# Reading a Nanobody Interface, One Swap at a Time

The target is a PhoU domain-containing protein from Eubacteriales.

Target, numbered from its first residue: MYDIRDVLSKGIEVAKKKRAIYEKIKENSGDVRVRMMVQVMIIAVDTDIKHYQNMIANITDEMAEAIDFGTYDKISSLVNQFSRLFTAPQIRDRKILLDYAIEIEKSIYALLVDIKGRLVTSELITSSISYYVLIEMIETKQAFITELEAFKQIQNTT

Starting nanobody, numbered straight along the chain rather than by an antibody scheme: QVQLVESGGGSVQAGGSLRLSCAASGVTFRIKYMGWFRQAPGKQREFVAAIGVKSGSTYYADSVKGRFTITRDNAKNTMYLQMDSLKPEDTAVYYCNAYTRIDYYRYGVYWGQGTQVTVSS

Backbone model:
Amino acid sequence: MYDIRDVLSKGIEVAKKKRAIYEKIKENSGDVRVRMMVQVMIIAVDTDIKHYQNMIANITDEMAEAIDFGTYDKISSLVNQFSRLFTAPQIRDRKILLDYAIEIEKSIYALLVDIKGRLVTSELITSSISYYVLIEMIETKQAFITELEAFKQIQNTT
Amino acid sequence: QVQLVESGGGSVQAGGSLRLSCAASGVTFRIKYMGWFRQAPGKQREFVAAIGVKSGSTYYADSVKGRFTITRDNAKNTMYLQMDSLKPEDTAVYYCNAYTRIDYYRYGVYWGQGTQVTVSS
Repeated sequence: MYDIRDVLSKGIEVAKKKRAIYEKIKENSGDVRVRMMVQVMIIAVDTDIKHYQNMIANITDEMAEAIDFGTYDKISSLVNQFSRLFTAPQIRDRKILLDYAIEIEKSIYALLVDIKGRLVTSELITSSISYYVLIEMIETKQAFITELEAFKQIQNTT
Repeated sequence: QVQLVESGGGSVQAGGSLRLSCAASGVTFRIKYMGWFRQAPGKQREFVAAIGVKSGSTYYADSVKGRFTITRDNAKNTMYLQMDSLKPEDTAVYYCNAYTRIDYYRYGVYWGQGTQVTVSS
């Protein structure tokens, strides 16, 4: 039986793969400014992982309702396909790193919106905790993207 | 730790309007989202609308988008659902709820008692 906690576990898997890519970029860069920015991104990923782990630990069986197996299987496949598209590009400077980070976060945002749409049309819509968890993940991601885009504008003017 | 009281339900003809209210009391500063769910007889409870307390972002089920409007008065800790162009299919008990952060690690969902909405043909 699957519920929102299994979806959160898939989110942790994606976050861990993103973390590994950032670690590779950090190891391969000779530019200290790139390495420092990557370290900030790694801290943000670790914050997300901790938050998802806390949600899993504190959502009770009473709060979490079953997700239809067909719906969960489709979500799991989407997440797995998305994760396989992660590649570590050659990062020459902080502008290219920031563009890469924004692109990844926008792709994850789109994935979360797709997952929410699938769960809203299924029996999971009866569970308020699942809906609110997804909204919170989406809003947190949107806020992070906005922060990165604001930083990009500052970088472009200096 | 949060109490929710709905009001504003009633009977109306198809095409009519109603406005639901949900007053929150207790530890209201920890509320992150408020929303409306509804349950028709013999059916599962379904999502209607939600609003973020800090962000003000609004969310709607496709079946009510364009007809229903969710708002919140932060000073009164009261959420409203304006329901326009009502259809017989909107007949249900409407429940408000709140999603809260109890502490750093814990979350809570609190429900109101429900208010009946009946839409006649």

Every structure and every binding outcome described here was computed by a structure prediction model; none was measured in a laboratory.

## 1. Tyr99His/Tyr107Lys

The first step made two swaps in the binder's CDR3 loop, Tyr99His and Tyr107Lys, and computed binding went down sharply. In the starting design, Tyr99 packed on target Ile129 and Tyr132 and hydrogen-bonded to target Glu136, while Tyr107 packed on target Met55. With both swaps in place, the model found no placement it could trust, so the new side chains had no readable contacts. Lysine probably suited the greasy Met55 poorly, but the pair cannot be separated. The starting design remained the reference.

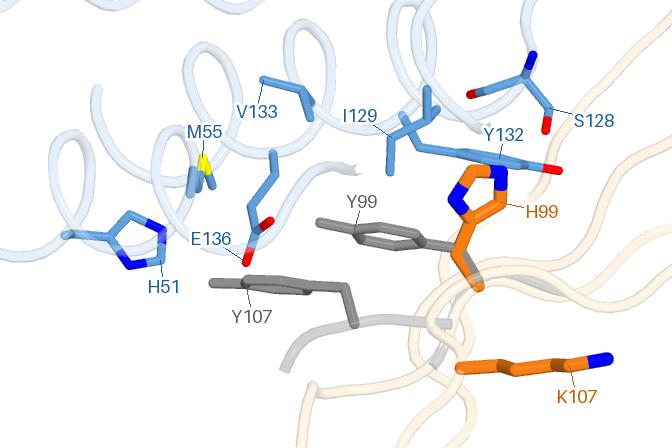
Tyr99His/Tyr107Lys laid onto the earlier design's pose, with the old side chains gray, the new ones orange, and target residues including Met55, Ile129, Tyr132 and Glu136 blue. These views use one predicted model apiece and draw its polar contacts as dashes; the discussion ignores those that don't recur across predictions.

## 2. Tyr107Pro

Tyr107Pro, a single CDR3 swap, improved the modelled interface plainly. Tyr107 had packed on target Met55; Pro107 packed instead on target Ile59 and Ile129. The backbone of the binder's Tyr104 also gained a hydrogen bond to target His51, although Tyr59 no longer packed on target Glu139. Proline is compact and largely nonpolar, which probably suited the two isoleucines. The swap was carried forward, making the Pro107 design the new reference.

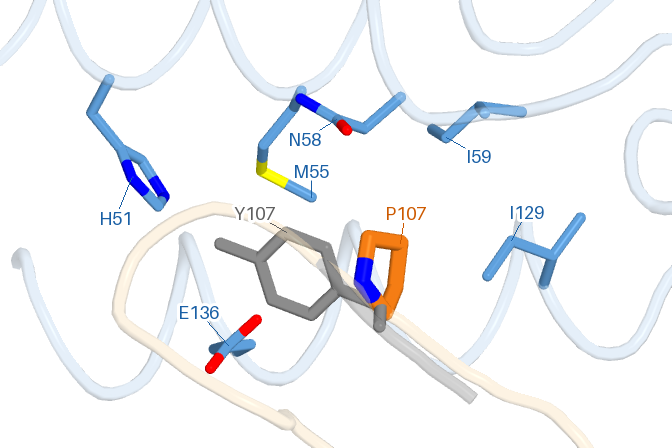
Tyr107Pro, shown with target residues including Met55, Ile59 and Ile129.

## 3. Tyr59Ser/Tyr105Trp

Tyr59Ser in CDR2 was combined with Tyr105Trp in CDR3, and computed binding went down, though without collapsing. In the reference, Tyr59 packed on target Ile135 and hydrogen-bonded to target Glu139. Ser59 made only slight contact, with target Lys116 and Tyr131. Trp105 kept Tyr105's packing on target His51 and Asn54 and added Lys50, but the Tyr104 backbone bond to His51 disappeared. The clearest loss was at position 59, where serine was probably too small to replace tyrosine's contacts; even so, the two swaps were not tested apart. The reference was unchanged.

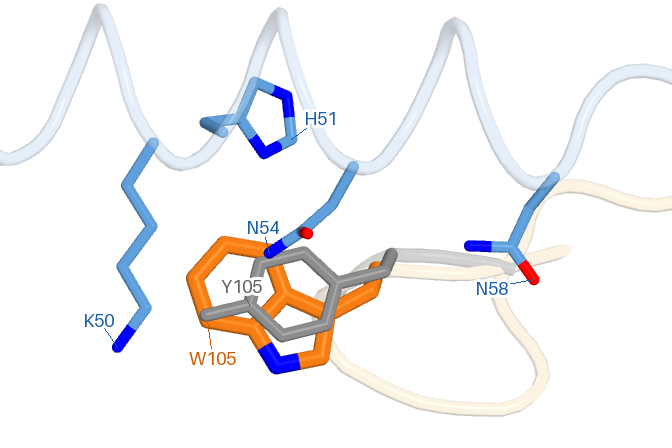
Tyr105Trp, shown with target residues Lys50, His51, Asn54 and Asn58.

## 4. Lys32His

Lys32His changed one residue in CDR1, and the modelled interface deteriorated badly. Lys32 had formed a salt bridge with target Glu136. Once histidine replaced it, the predicted placement became too uncertain to show what His32 touched. Histidine is mostly uncharged at neutral pH, so it was probably a weaker partner for the acidic glutamate. Lys32 stayed in the reference.

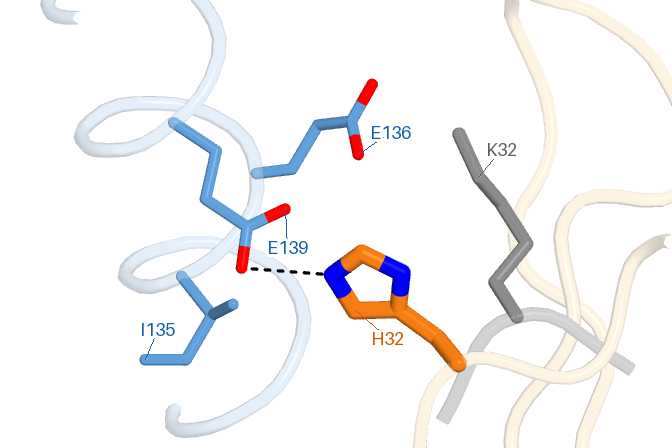
Lys32His, shown with target residues Ile135, Glu136 and Glu139.

## 5. Tyr33Ile

Tyr33Ile, also in CDR1, brought a large fall in computed binding. Tyr33 had been one of the busiest binder residues, packing on target Tyr132, Ile135, Glu136 and Glu139 and hydrogen-bonding to Glu139. No dependable pose emerged for the isoleucine version. Isoleucine is greasy, but it has neither an aromatic ring nor a hydroxyl, and this mixed patch of the target probably called for both. The reference kept Tyr33.

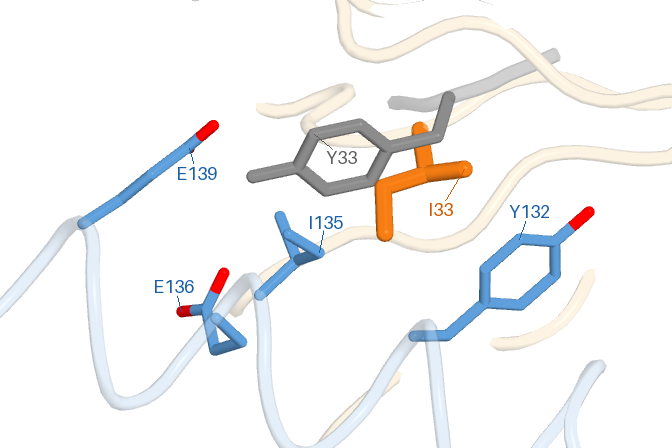
Tyr33Ile, shown with target residues Tyr132, Ile135, Glu136 and Glu139.

## 6. Tyr99Leu

Here Tyr99Leu was tried alone in CDR3, and computed binding again dropped steeply. The reference tyrosine packed on target Ile129 and Tyr132 and hydrogen-bonded to target Glu136. The leucine version had no trustworthy placement. Leucine could in principle still pack on Ile129, but it cannot make a side-chain hydrogen bond to Glu136, which may be why it failed. Because nothing else changed, this result belongs to position 99 itself. Tyr99 was retained.

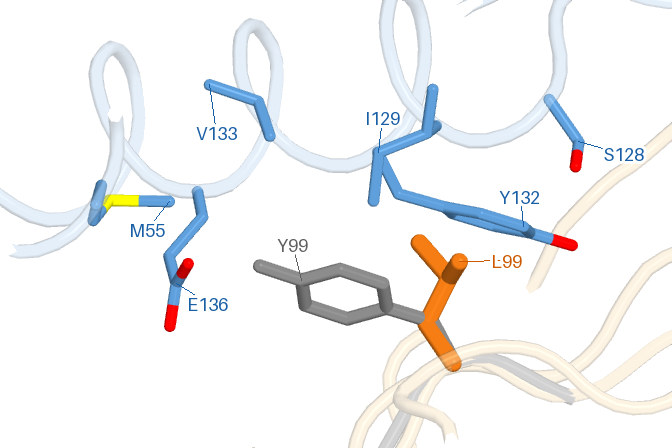
Tyr99Leu laid onto the earlier design's pose, with target residues including Ile129, Tyr132 and Glu136.

## 7. Lys32Gly/Tyr99Phe

Lys32Gly in CDR1 and Tyr99Phe in CDR3 were made together, and the modelled interface worsened greatly. Both reference residues had reached target Glu136, Lys32 by a salt bridge and Tyr99 by a hydrogen bond, and Tyr99 also packed on target Ile129 and Tyr132. The binder's position could no longer be predicted with confidence. Glycine has no charge and phenylalanine has no hydroxyl, so both links to Glu136 were probably lost at once. How much each swap cost remains unknown, and neither was kept.

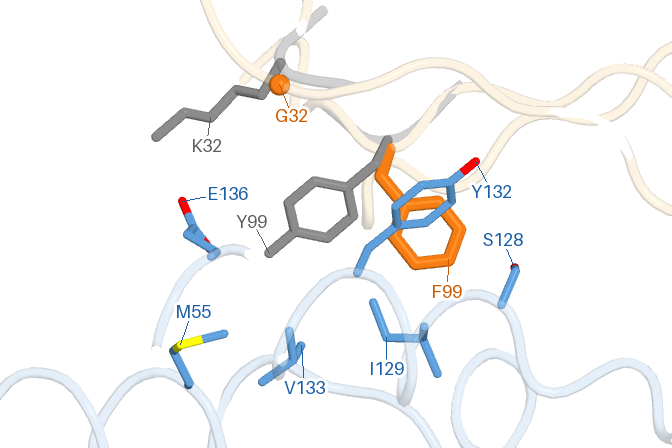
Lys32Gly/Tyr99Phe laid onto the earlier design's pose, with target residues including Ile129, Tyr132 and Glu136.

## 8. Gly35Trp/Pro107Phe

Gly35Trp in CDR1 was paired with Pro107Phe in CDR3; computed binding went far down. Gly35 had used its backbone to hydrogen-bond to target Tyr132, and Pro107 had packed on target Ile59 and Ile129. Neither set of contacts could be traced in the new prediction, which lacked a reliable pose. Both replacements were much bulkier than the originals, so crowding is a reasonable inference, though its location is unclear. The reference did not change.

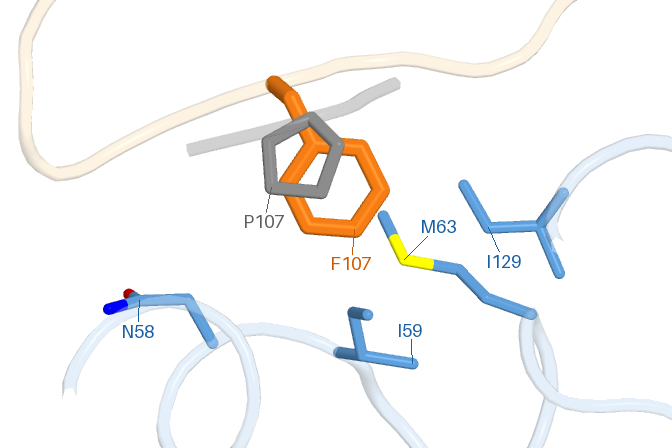
Pro107Phe laid onto the earlier design's pose, with target residues Asn58, Ile59, Met63 and Ile129.

## 9. Asn97Gly

A lone CDR3 swap, Asn97Gly, caused a large loss of computed binding. Asn97 had hydrogen-bonded to target Ser128 and Tyr132 and packed on Tyr132. Glycine has no side chain to supply those contacts, which probably explains the loss; the model did not find a convincing placement without them. Asn97 therefore remained.

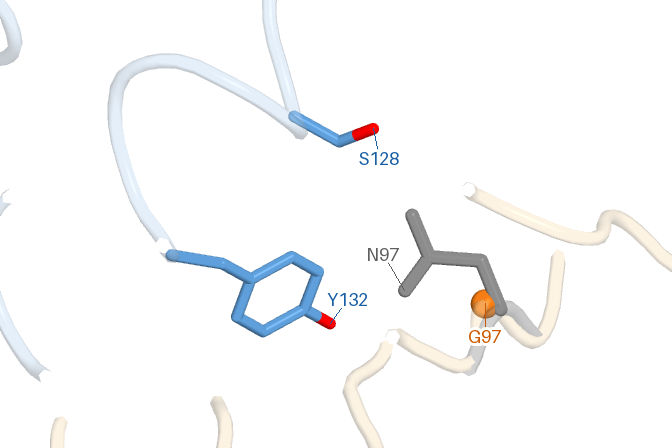
Asn97Gly laid onto the earlier design's pose, with target residues Ser128 and Tyr132.

## 10. Gly35Arg/Pro107Thr

Gly35Arg and Pro107Thr, in CDR1 and CDR3, together sent computed binding sharply down. The reference had a backbone hydrogen bond from Gly35 to target Tyr132 and packing by Pro107 on target Ile59 and Ile129. Neither could be confirmed afterward, because the predicted pose was unreliable. Arginine put a long, charged side chain where there had been none, a likely source of trouble, but threonine's share could not be isolated. Both swaps were dropped.

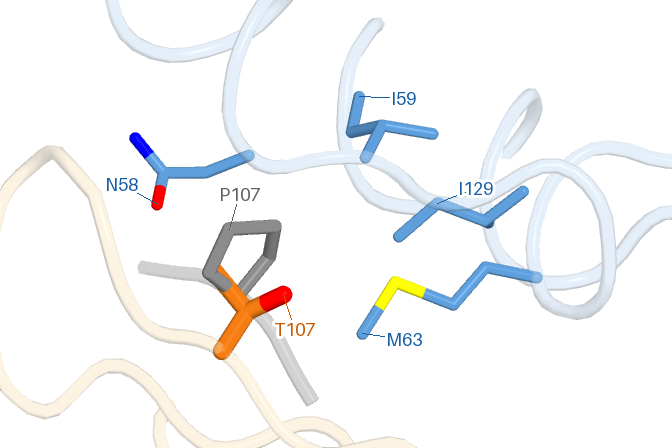
Pro107Thr laid onto the earlier design's pose, with target residues Asn58, Ile59, Met63 and Ile129.

## 11. Ala50Asp/Pro107Ser

Ala50Asp in CDR2 joined Pro107Ser in CDR3, and the modelled interface deteriorated severely. Ala50 had only grazed target Tyr131 and Tyr132, whereas Pro107 packed on target Ile59 and Ile129. The prediction offered no secure view of either replacement. Serine is smaller and more polar than proline, so it probably suited the isoleucines less well; the new charge at position 50 may also have hurt. The reference stood.

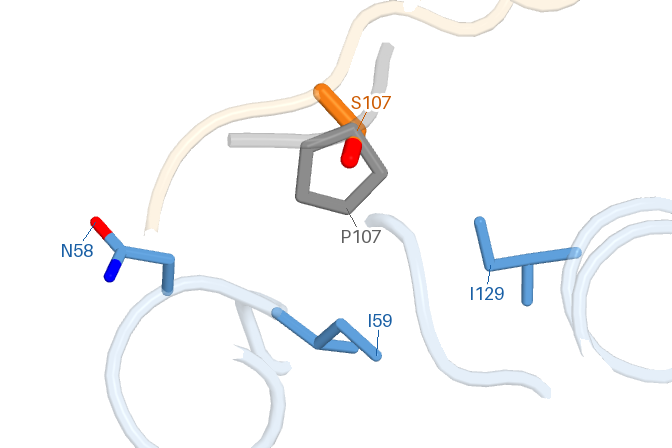
Pro107Ser laid onto the earlier design's pose, with target residues Asn58, Ile59 and Ile129.

## 12. Thr100Val/Pro107Tyr

Thr100Val and Pro107Tyr, both in CDR3, lowered computed binding plainly, but not drastically. Position 100 had no steady target contact before or after. Tyr107 returned to target Met55, giving up Pro107's packing on target Ile59 and Ile129, and Tyr104 lost both its packing on target His51 and its backbone bond there. This reversed the contact changes seen when proline first arrived, which suggests position 107 mattered, although valine's effect was not isolated. Pro107 and Thr100 stayed.

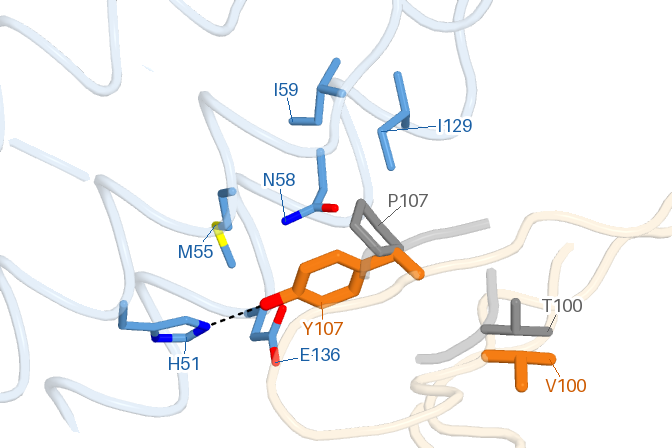
Thr100Val/Pro107Tyr, shown with target residues including His51, Met55, Ile59 and Ile129.

## 13. Asn97His/Tyr105Val

With Asn97His and Tyr105Val introduced together in CDR3, computed binding fell heavily. Asn97 had hydrogen-bonded to target Ser128 and Tyr132 and packed on Tyr132; Tyr105 had packed on target His51 and Asn54. The variant's placement was too doubtful to assign new contacts. Valine is smaller than tyrosine and lacks its ring, so it probably covered less of the target, but histidine may have been equally costly. Neither swap entered the reference.

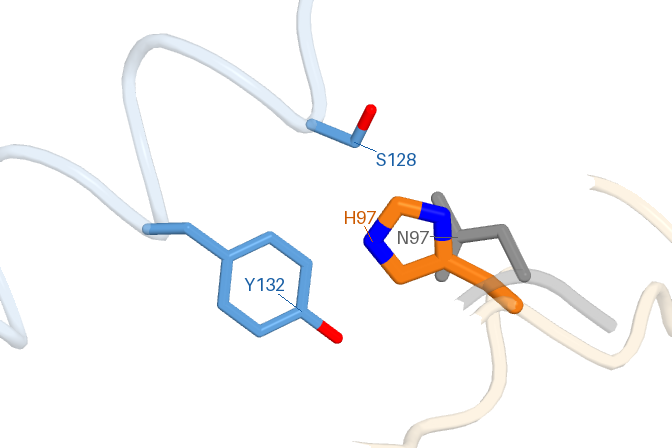
Asn97His, shown with target residues Ser128 and Tyr132.

## 14. Lys54Asp/Gly108Arg

Lys54Asp in CDR2 and Gly108Arg in CDR3 gave a plain rise in computed binding. Residue 54 had no steady target contact with either side chain. Gly108 had lightly touched target Met63; Arg108 touched both Met63 and Asn58, still only lightly. Asn97 meanwhile lost its hydrogen bond to target Ser128. Arginine's greater length may have helped it reach Asn58, but these small changes do not really explain the gain. Both swaps were carried forward together.

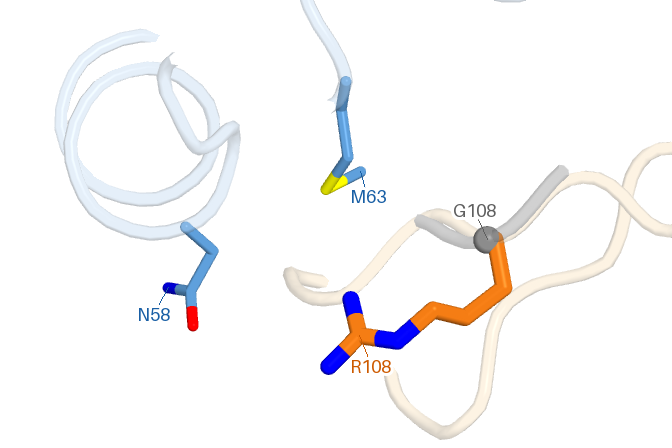
Gly108Arg, shown with target residues Asn58 and Met63.

## 15. Tyr99Gly/Tyr105Leu

Tyr99Gly and Tyr105Leu, both in CDR3, caused a large drop in computed binding. Tyr99 had packed on target Tyr132 and Glu136 and hydrogen-bonded to Glu136; Gly99 merely brushed Tyr132. Tyr105's packing on target His51 and Asn54 gave way to a faint touch on Asn58. Some contacts appeared, including an Asn97 hydrogen bond to target Ser128 and Ile102 packing on target Met55, but they did not compensate. Losing two large aromatic side chains probably stripped away too much contact. The reference kept both tyrosines.

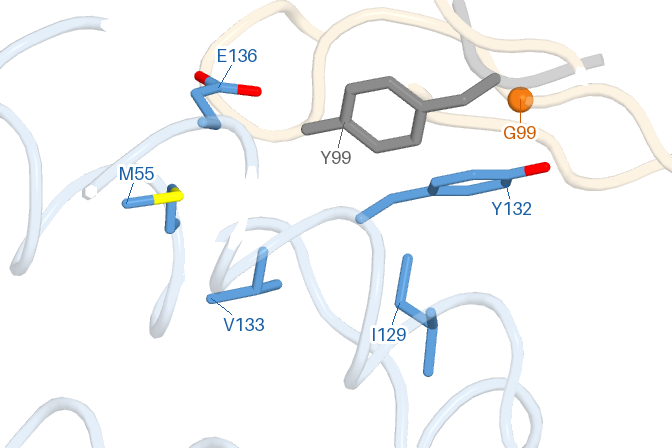
Tyr99Gly, shown with target residues including Ile129, Tyr132 and Glu136.

## 16. Ile102Asp/Arg106Asn

Ile102Asp and Arg106Asn, again both in CDR3, improved the modelled interface greatly. Residue 102 had no steady target contact before or after, and residue 106 packed on target Asn58 in both forms. The visible gains lay next door: Tyr104's backbone hydrogen-bonded to Asn58, while Tyr105 hydrogen-bonded to target His51 and packed on target Met55, giving up Asn54. The smaller, uncharged asparagine may have let the loop resettle, but the contacts do not show which swap was responsible. Both became part of the reference.

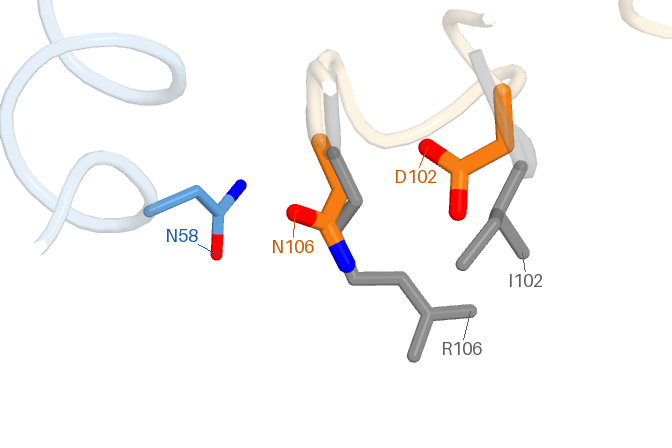
Ile102Asp/Arg106Asn, shown with target residue Asn58.

## 17. Gly35Arg/Asn106Gln

Gly35Arg in CDR1 and Asn106Gln in CDR3 produced a steep decline in computed binding. Gly35 had made its backbone hydrogen bond to target Tyr132, and Asn106 had packed on target Asn58. No credible pose remained in which to follow either contact. Arginine's bulk and charge at position 35 were probably unwelcome, though glutamine was not cleared of blame. The reference was left as it stood.

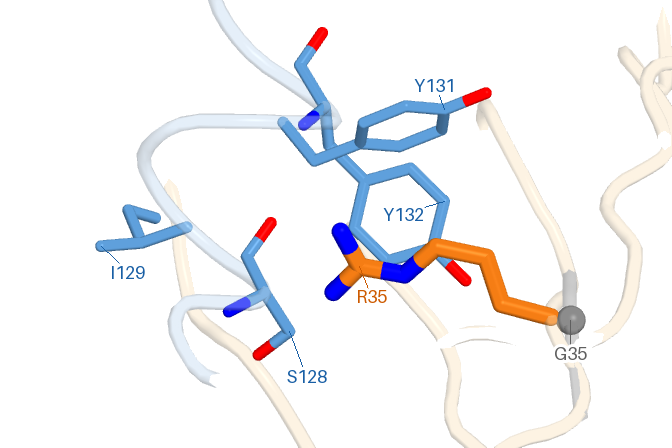
Gly35Arg laid onto the earlier design's pose, with target residues Ser128, Ile129, Tyr131 and Tyr132.

## The final design

The overall best was the design from step 16, carrying Tyr107Pro, Lys54Asp, Gly108Arg, Ile102Asp and Arg106Asn. Its computed binding was far above that of the starting design, and its predicted interface was confident.

Final nanobody: QVQLVESGGGSVQAGGSLRLSCAASGVTFRIKYMGWFRQAPGKQREFVAAIGVDSGSTYYADSVKGRFTITRDNAKNTMYLQMDSLKPEDTAVYYCNAYTRDDYYNPRVYWGQGTQVTVSS

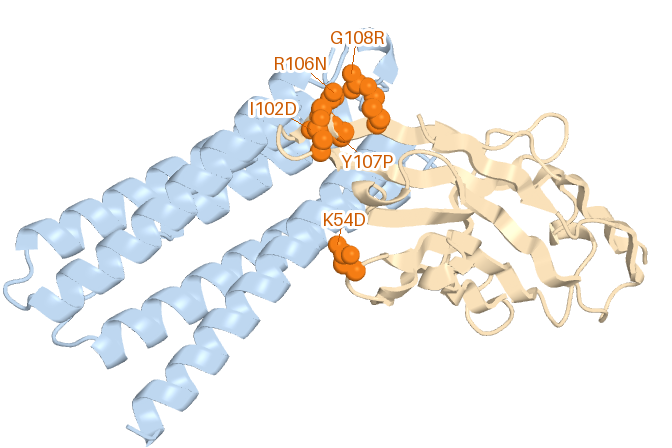
The whole final complex, with the target pale blue, the binder pale orange, and the side chains that differ from the start shown as orange spheres.

## What this target wants from a binder

The predictions favor a polar, aromatic core facing target Tyr132, Ile135, Glu136 and Glu139. Tyrosine is the favored side chain at binder positions 33 and 99, where it combines a ring with a hydroxyl. Isoleucine at 33 and leucine at 99 each failed alone. Asparagine is favored at 97: glycine failed alone there, and the final design kept the bond to target Tyr132 but not the one to Ser128. Lysine at 32 beat histidine in a single swap, yet its salt bridge is absent from the final interface, where Arg101 pairs with Glu136 instead. Whether Lys32 is still needed was not tested.

Around target His51, Met55, Ile59 and Ile129, the predictions favor tyrosine at 105 and compact proline at 107. Proline's advantage over tyrosine was isolated; the other replacements at 107, and all those at 105, came with partners. Arg108 and Asn106 also belong to the final interface, meeting target Asn58, but their individual value is unproven. So is that of Asp54 and Asp102, which had no steady contact when introduced.

The predictions advise against trading the key tyrosines for aliphatic or very small residues, and against removing Asn97. They also urge caution with large side chains at Gly35, where tryptophan and arginine failed only in combination with other swaps, and with serine at 59, which was likewise never tested alone.